Biochemist: Which surface does this nanobody cover on its target, 2-amino-4-deoxychorismate dehydrogenase?

The target: MKVVAFNGSPRKNGNTFASLKIVLSKLEQEGIETELIQLGGKRLSGCKACGGCIRNKDKRCTITDDDMNTFIAKMIEADGIIIGSPVYFGNVTPEVKALIDRSGFVSSANGGLFKRKVGAAVVAARRAGANFTYAAINFFFGINQMIVPNSSYWNMTLSRDIGDLEKDEEGKRTFATLGENMAWLLKKMA

The starting nanobody: QVQLVESGGGLVQAGASLRLSCAASGSISSGSMLLMGWYRQAPGKQRELVAAINVDSGVTNYADSVKGRFTISRDRAKNMVYLQMNSLKPEDTAVYYCNFIQFEFRPVDESWGQGTQVTVSS

Backbone model:
């Protein structure tokens, strides 16, 4: 079993990264293979509305001058997909939105490539906007017929500066419980 | 289902122009993304994409062999798609098929016309 996680933050070692590492650590303790992909900071085009993936039906986006098709292939291969994002103006980062839109069209065009995969959102917020960001990621899981395990709270931390997650005991517990529940679900589905 | 009627094929000399038309009718969903295109099949060859258009966004795509010579366009009011074929070559001789896709995530609903012959004499 394999889980791919995407760090949507341009801060490679910030609170989003740290939050994702807690979830992935719990998955690895249960013998689940994980991969963490740095998504934030990469040059990724948005969807161009060309219809090419729908026409070609080859599980690929027709835009090939960035890494998106590599990411889509990893999502198709994985049994679980974790999307982590900070809050930028009450929503996900642009790189996360590009991943959502382009992978979503490719998946839908090919009969629902993410159907019944396990999905989880992970959000790091300085202050406001965590709920909308969490919801935006979950809408992607919902339209793809994915199965979303919950935790002891919403999958978020209120942490401003790098390192602040270490002071958020409830946030750390939430991410640990998410990893445990996700591992349990993946093993039951196998 | 969607019915497609092509017209505009014929016999022409090399260097001439033709305009193909495709009229779509039937059960067209107002909420679907609509994609139309022209494919061609020459004797002994596989059907190949010639030109495509996203009817909603206007974004187009062309085979390399026709770029600069062929132009796909649409008339949303009439549910029509056109292929303007300029500077025709004998290699363009084929049956040309209109293709229609309506996509509302799942399933993909695809329809084909009966085809129209284009023959380009040298």
């Amino acid at each position: 079993m394999k889980v791919v996680a995407f760090n949507g933050s341009p801060r490679k070692n910030g609170n989003t990264f740290a939050s994702l590492k807690i979830v992935l650590s719990k998955l690895e303790q249960e013998g689940i293979e994980t991969e963490l992909i740095q998504l934030g900071g990469k040059r990724l085009s948005g969807c161009k509305a060309c219809g090419g993936c729908i026409r070609n039906k080859d599980k690929r986006c027709t835009i090939t001058d960035d890494d998106m098709n590599t990411f889509i292939a990893k999502m198709i291969e994985a049994d679980g997909i974790i999307i982590g994002s900070p809050v930028y103006f009450g929503n996900v980062t642009p790189e996360v939105k590009a991943l959502i839109d382009r992978s979503g069209f490719v998946s839908s065009a090919n009969g629902g490539l993410f159907k019944r995969k396990v999905g989880a959102a992970v959000v790091a917020a300085r202050r406001a906007g965590a709920n909308f960001t969490y919801a935006a990621i979950n809408f992607f899981f919902g339209i793809n017929q994915m199965i979303v395990p919950n935790s002891s709270y919403w999958n978020m931390t209120l942490s401003r500066d790098i390192g602040d997650l270490e002071k958020d005991e409830e946030g750390k517990r939430t991410f640990a419980t998410l990893g445990e529940n996700m591992a349990w679900l993946l093993k039951k589905m196998a | 289902q969607v019915q497609l009627v092509e017209s505009g094929g014929g016999l022409v000399q090399a260097g001439a122009s033709l305009r193909l038309s495709c009229a779509a009718s039937g059960s067209i969903s107002s909420g679907s993304m609509l994609l139309m295109g022209w494919y061609r099949q020459a004797p002994g060859k596989q059907r190949e994409l010639v030109a495509a258009i996203n009817v909603d966004s206007g974004v187009t795509n062309y085979a390399d062999s026709v770029k600069g010579r062929f132009t796909i366009s649409r008339d949303r009011a009439k549910n029509m798609v056109y292929l303007q074929m300029n500077s025709l070559k004998p290699e363009d001789t084929a049956v040309y098929y209109c293709n229609f896709i309506q996509f509302e995530f799942r399933p993909v609903d695809e329809s084909w016309g009966q085809g129209t012959q284009v023959t380009v004499s040298s």

Structural biologist: It covers two helical stretches and their adjoining loops, around target residues A49 to K57 and F105 to G112. Numbering runs sequentially along each chain, without an antibody scheme. All structures and binding outcomes here are computed rather than measured.

Biochemist: Binder A52, in CDR2, rests against target R55. Does A52W improve affinity?

Structural biologist: No, predicted affinity drops sharply. No reliable bound arrangement emerges, perhaps because tryptophan cannot fit beside R55.

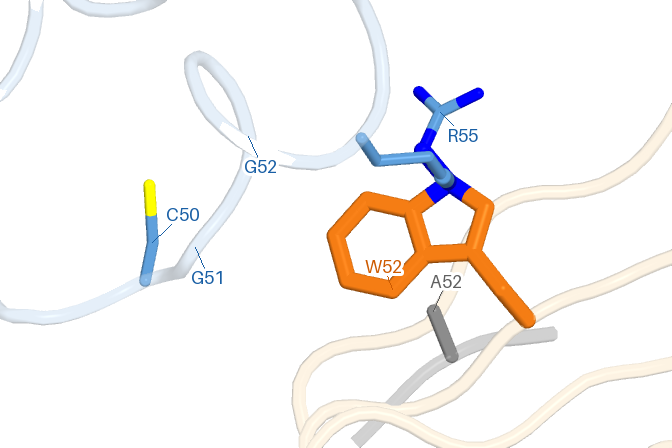
A52W near target C50, G51, G52 and R55, with the old side chain gray, the new one orange and target residues blue. Dashes in these pictures mark polar contacts in a single prediction; the description keeps to bonds found in a majority of the models.

Biochemist: Binder V108, in CDR3, touches target I54 and K57. Before I order V108Y, does it hurt binding?

Structural biologist: Yes, predicted binding suffers. The docking becomes uncertain, and the ring may be too bulky here.

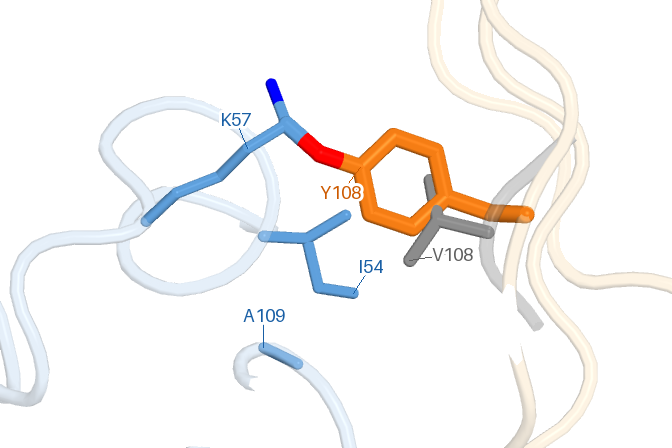
V108Y near target I54, K57 and A109.

Biochemist: Binder E110, in CDR3, forms a salt bridge with target K57. Is the nanobody a worse binder after E110G?

Structural biologist: Yes, it is predicted to bind far worse, with no dependable placement. Glycine removes the charge pairing and may also loosen the loop.

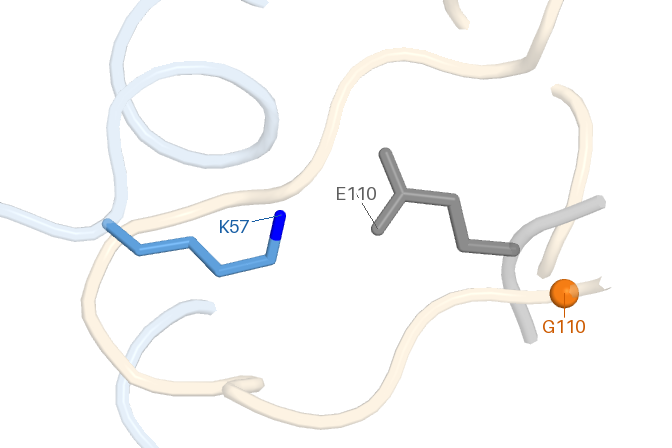
E110G laid onto the earlier design's pose, beside target K57.

Biochemist: If binder V108, against target I54 and K57, took the mutation V108E, would binding suffer?

Structural biologist: No, it is expected to hold steady. E108 forms a salt bridge with K57 while binder E110 loses its own, so the lysine apparently just changes partners. The starting sequence remains the best design so far.

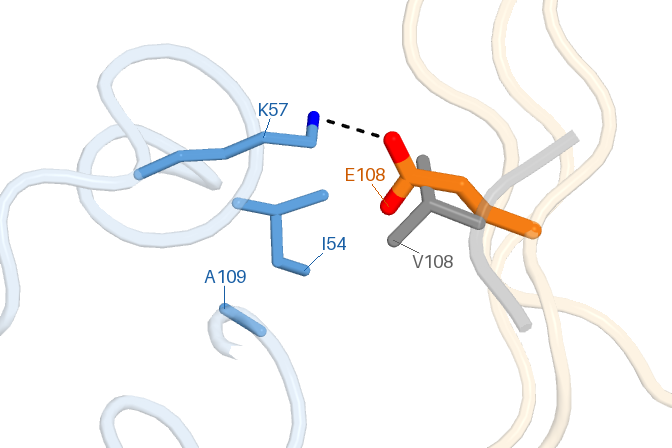
V108E near target I54, K57 and A109.

Biochemist: Binder L35, in CDR1, lies against target G51 and I54. Is L35I likely to hurt the interaction?

Structural biologist: Yes, the predicted loss is large, and no convincing complex forms. Isoleucine is equally hydrophobic but branches nearer the backbone, so shape probably matters here.

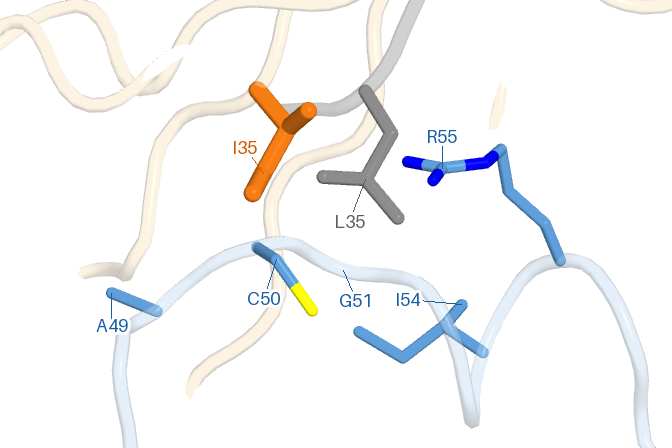
L35I near target A49, C50, G51, I54 and R55.

Biochemist: Binder F103, in CDR3, contacts target I54, F105, S108 and A109. Does F103Y weaken or strengthen binding?

Structural biologist: It weakens predicted binding. Tyrosine keeps the other contacts but loses A109, suggesting that its hydroxyl sits poorly in this largely nonpolar patch.

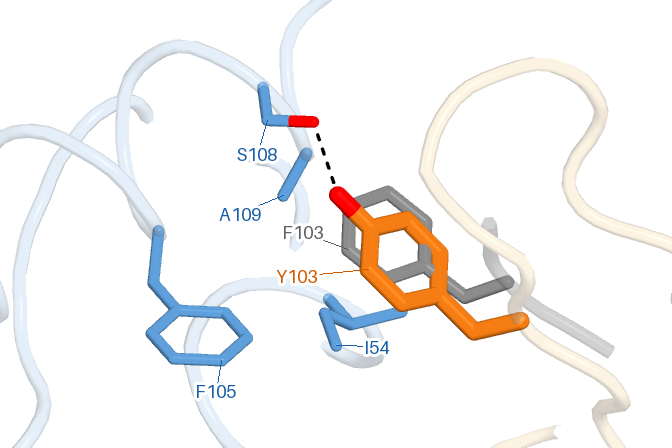
F103Y among target I54, F105, S108 and A109.

Biochemist: Tell me whether F103D, replacing that same ring against the same patch, improves affinity.

Structural biologist: No, computed affinity drops steeply, and the nanobody finds no trustworthy position. Aspartate likely leaves the patch uncovered while bringing a charge that is costly to bury.

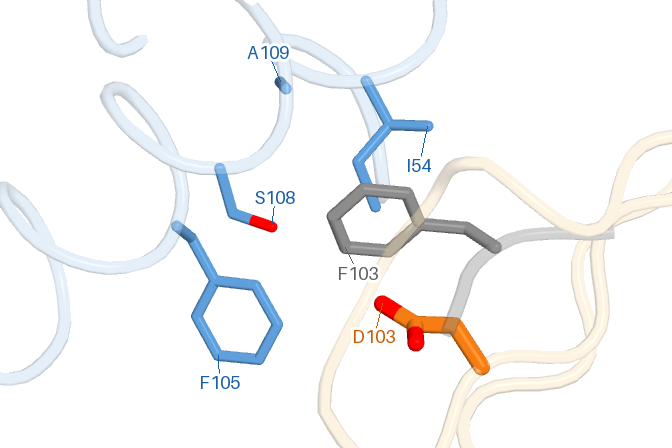
F103D near target I54, F105, S108 and A109.

Biochemist: Binder S57, in CDR2, only grazes target A49. Before S57A goes on the order sheet, does it hurt binding?

Structural biologist: No, it is predicted to help. Alanine also just brushes A49, so the contacts don't explain the gain. This candidate becomes the best design so far.

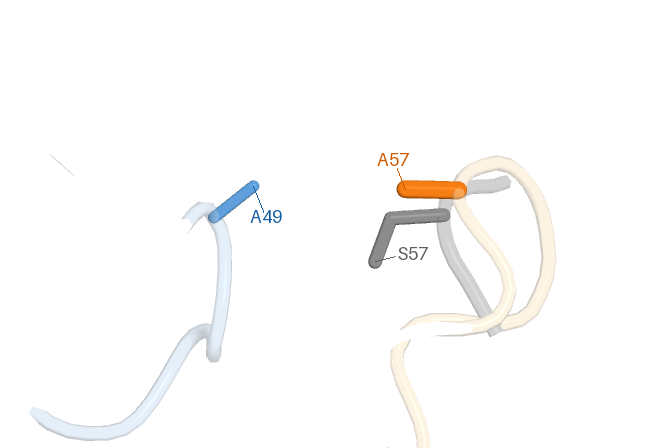
S57A beside target A49.

Biochemist: Binder R106, in CDR3, originally touched target G111 and G112, hydrogen bonding to the G111 backbone near positively charged K115. With S57A in place, it only skims target S108. Does R106Y make a worse binder?

Structural biologist: No, it is predicted to bind better. Tyrosine lies against target S108, G111 and G112 and hydrogen bonds to Q145. A flat ring plausibly suits the exposed backbone of the glycines, and it removes a positive charge near K115. The best design so far now carries S57A and R106Y.

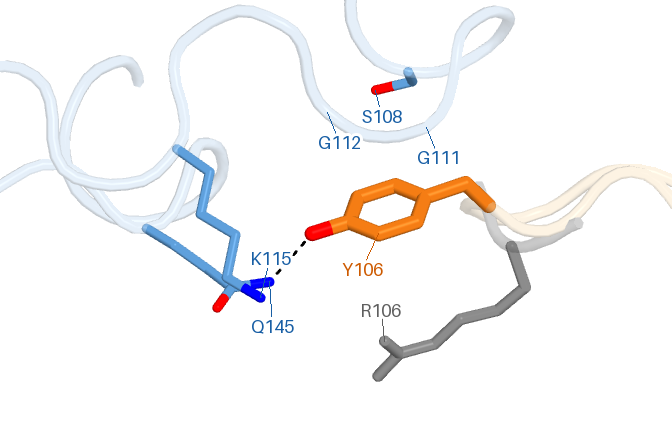
R106Y near target S108, G111, G112, K115 and Q145.

Biochemist: Binder I101, in CDR3, leans on target R55. If I101V were made, would binding suffer?

Structural biologist: Yes, modelled binding suffers. Valine loses R55 and makes only glancing contact with target I54. One carbon shorter, it probably cannot reach the arginine.

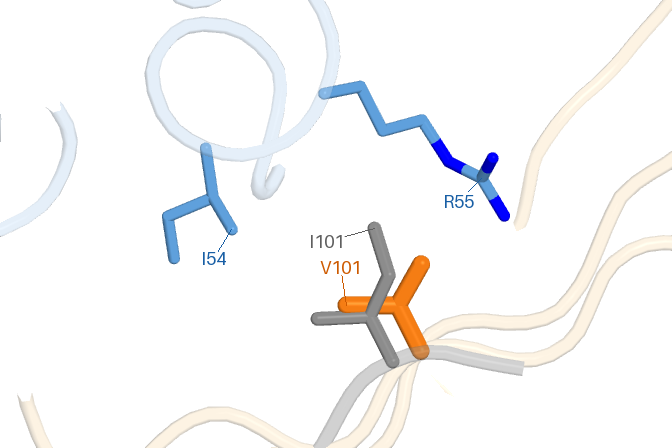
I101V near target I54 and R55.

Biochemist: Back at binder A52, which touches target R55, is A52I likely to hurt the interaction?

Structural biologist: Yes, the prediction is far worse, without a credible docking. Together with the tryptophan result, that suggests room for only a small side chain.

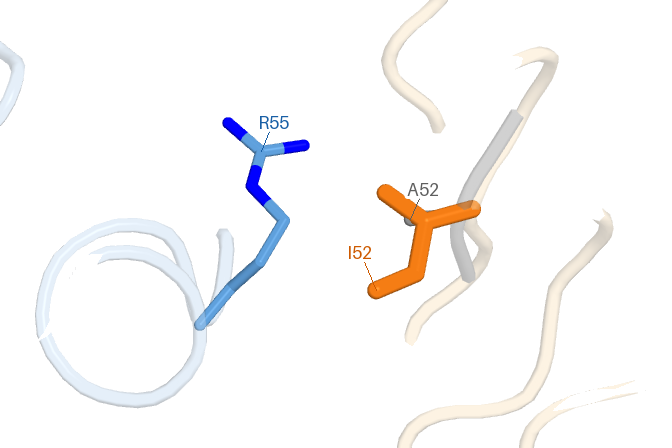
A52I beside target R55.

Biochemist: The binder's own F105, in CDR3, touches target S108 and I143. Does F105M weaken or strengthen binding?

Structural biologist: Neither, predicted binding is steady. Methionine makes no lasting target contact. Binder Y106 picks up target N110 while losing S108 and its hydrogen bond to Q145. The ring at 105 seems dispensable, though the mutation is not carried forward.

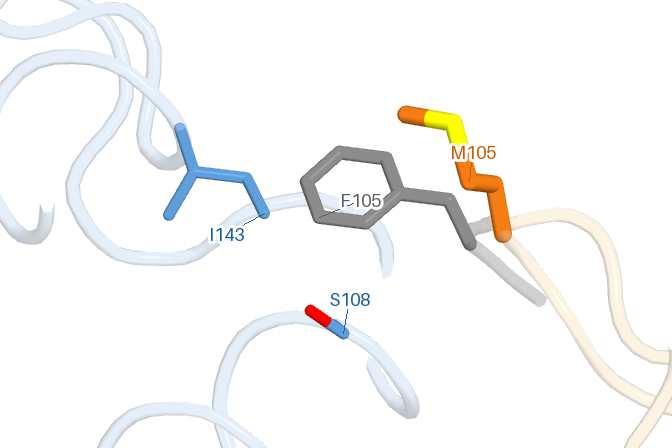
F105M near target S108 and I143.

Biochemist: Binder G31, in CDR1, has no consistent contact with the target. Does G31I improve affinity?

Structural biologist: No, computed affinity stays about level, and isoleucine makes no consistent contact either. Binder F105 loses target I143, and binder Y106 again trades S108 and the Q145 bond for N110. Those contacts appear to shift at little cost. Glycine stays.

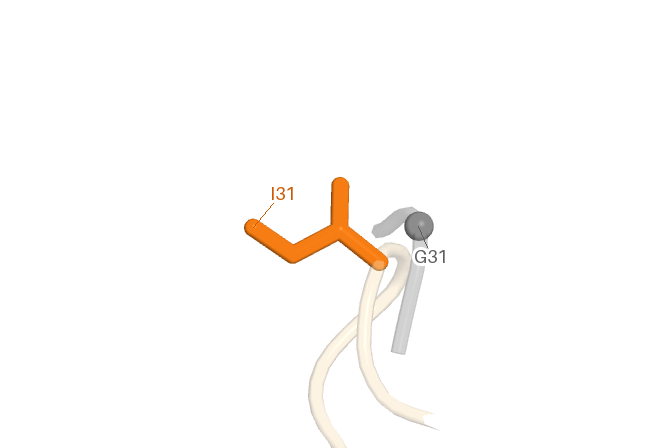
G31I, with no target residue close enough to draw.

Biochemist: Binder Y106 covers target S108, G111 and G112 and hydrogen bonds to Q145. Before I order Y106F, does it hurt binding?

Structural biologist: No, the prediction is essentially neutral. Phenylalanine keeps the packing without the hydrogen bond, suggesting that the ring matters more than the hydroxyl. Tyrosine is retained.

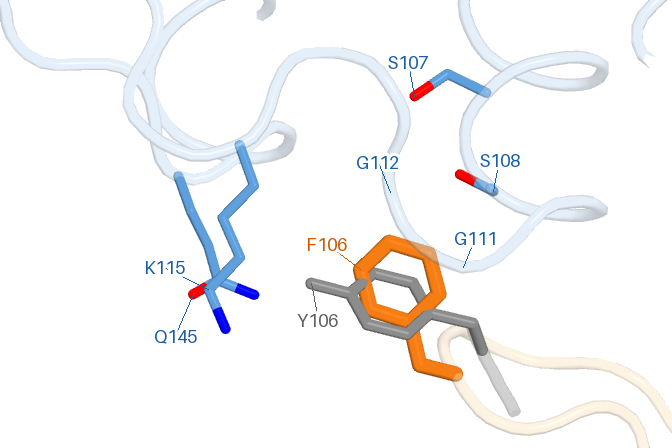
Y106F near target S107, S108, G111, G112, K115 and Q145.

Biochemist: Binder P107, in CDR3, makes no stable target contact. Is the P107N candidate a worse binder than the best design so far?

Structural biologist: No, it is expected to bind better. Asparagine makes no stable contact either, but neighboring Y106 moves its hydrogen bond from target Q145 to the backbone of I143. Removing proline's constraint may let the loop settle more favorably. P107N joins S57A and R106Y.

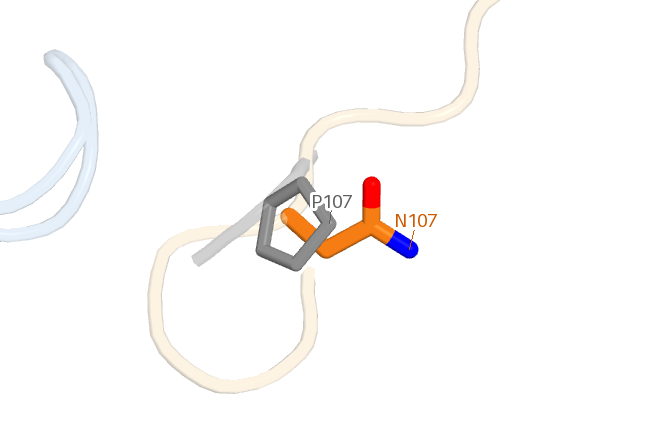
P107N, with no target residue near enough to show.

Biochemist: Binder F103 still sits against target I54, F105, S108 and A109. If F103N were made, would binding suffer?

Structural biologist: Yes, predicted binding falls. Asparagine holds on to I54 alone. Like tyrosine and aspartate, it is more polar than phenylalanine, which suggests that this patch prefers a nonpolar ring.

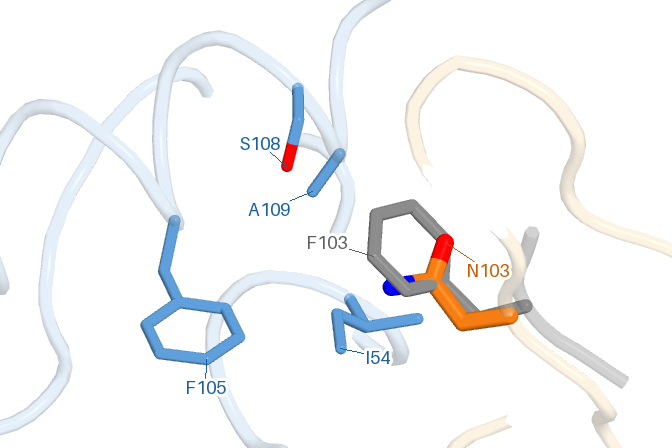
F103N near target I54, F105, S108 and A109.

Biochemist: Which design is best overall?

Structural biologist: The one carrying S57A, R106Y and P107N. It is predicted to bind far better than the starting nanobody, with moderate confidence in the modelled interface.

Its sequence: QVQLVESGGGLVQAGASLRLSCAASGSISSGSMLLMGWYRQAPGKQRELVAAINVDAGVTNYADSVKGRFTISRDRAKNMVYLQMNSLKPEDTAVYYCNFIQFEFYNVDESWGQGTQVTVSS

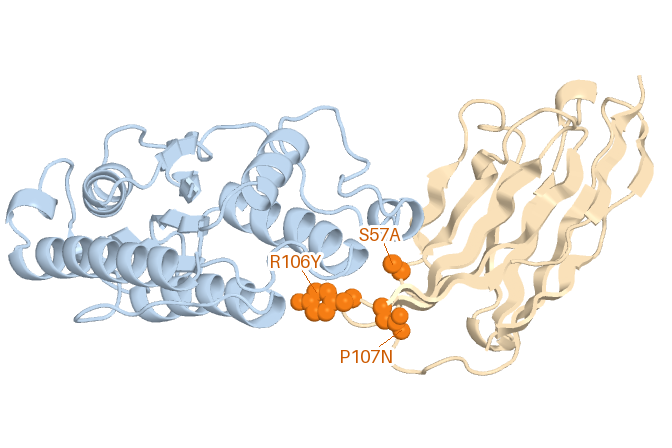
The final complex, with the target pale blue, the binder pale orange and side chains that differ from the start as orange spheres.

Biochemist: What does this target want from a binder?

Structural biologist: The predictions favor closely fitted nonpolar side chains: binder F103 against target I54, F105, S108 and A109, binder L35 against G51 and I54, and binder I101 reaching R55. They also favor an acidic partner for target K57, supplied by E110, and an aromatic ring at binder 106 over target G111 and G112.

Alanine at binder 57 and asparagine at 107 are favored too, probably through indirect effects, while positions 31 and 105 tolerate the changes tried. Binder M33, Y39, L49, N54 and V59 also contact the target in the final model, but their preferences are untested.

The predictions argue against bulk at binder 52, tyrosine at 108, isoleucine at 35, a shorter side chain at 101, polar replacements at 103, and leaving target K57 without its salt bridge.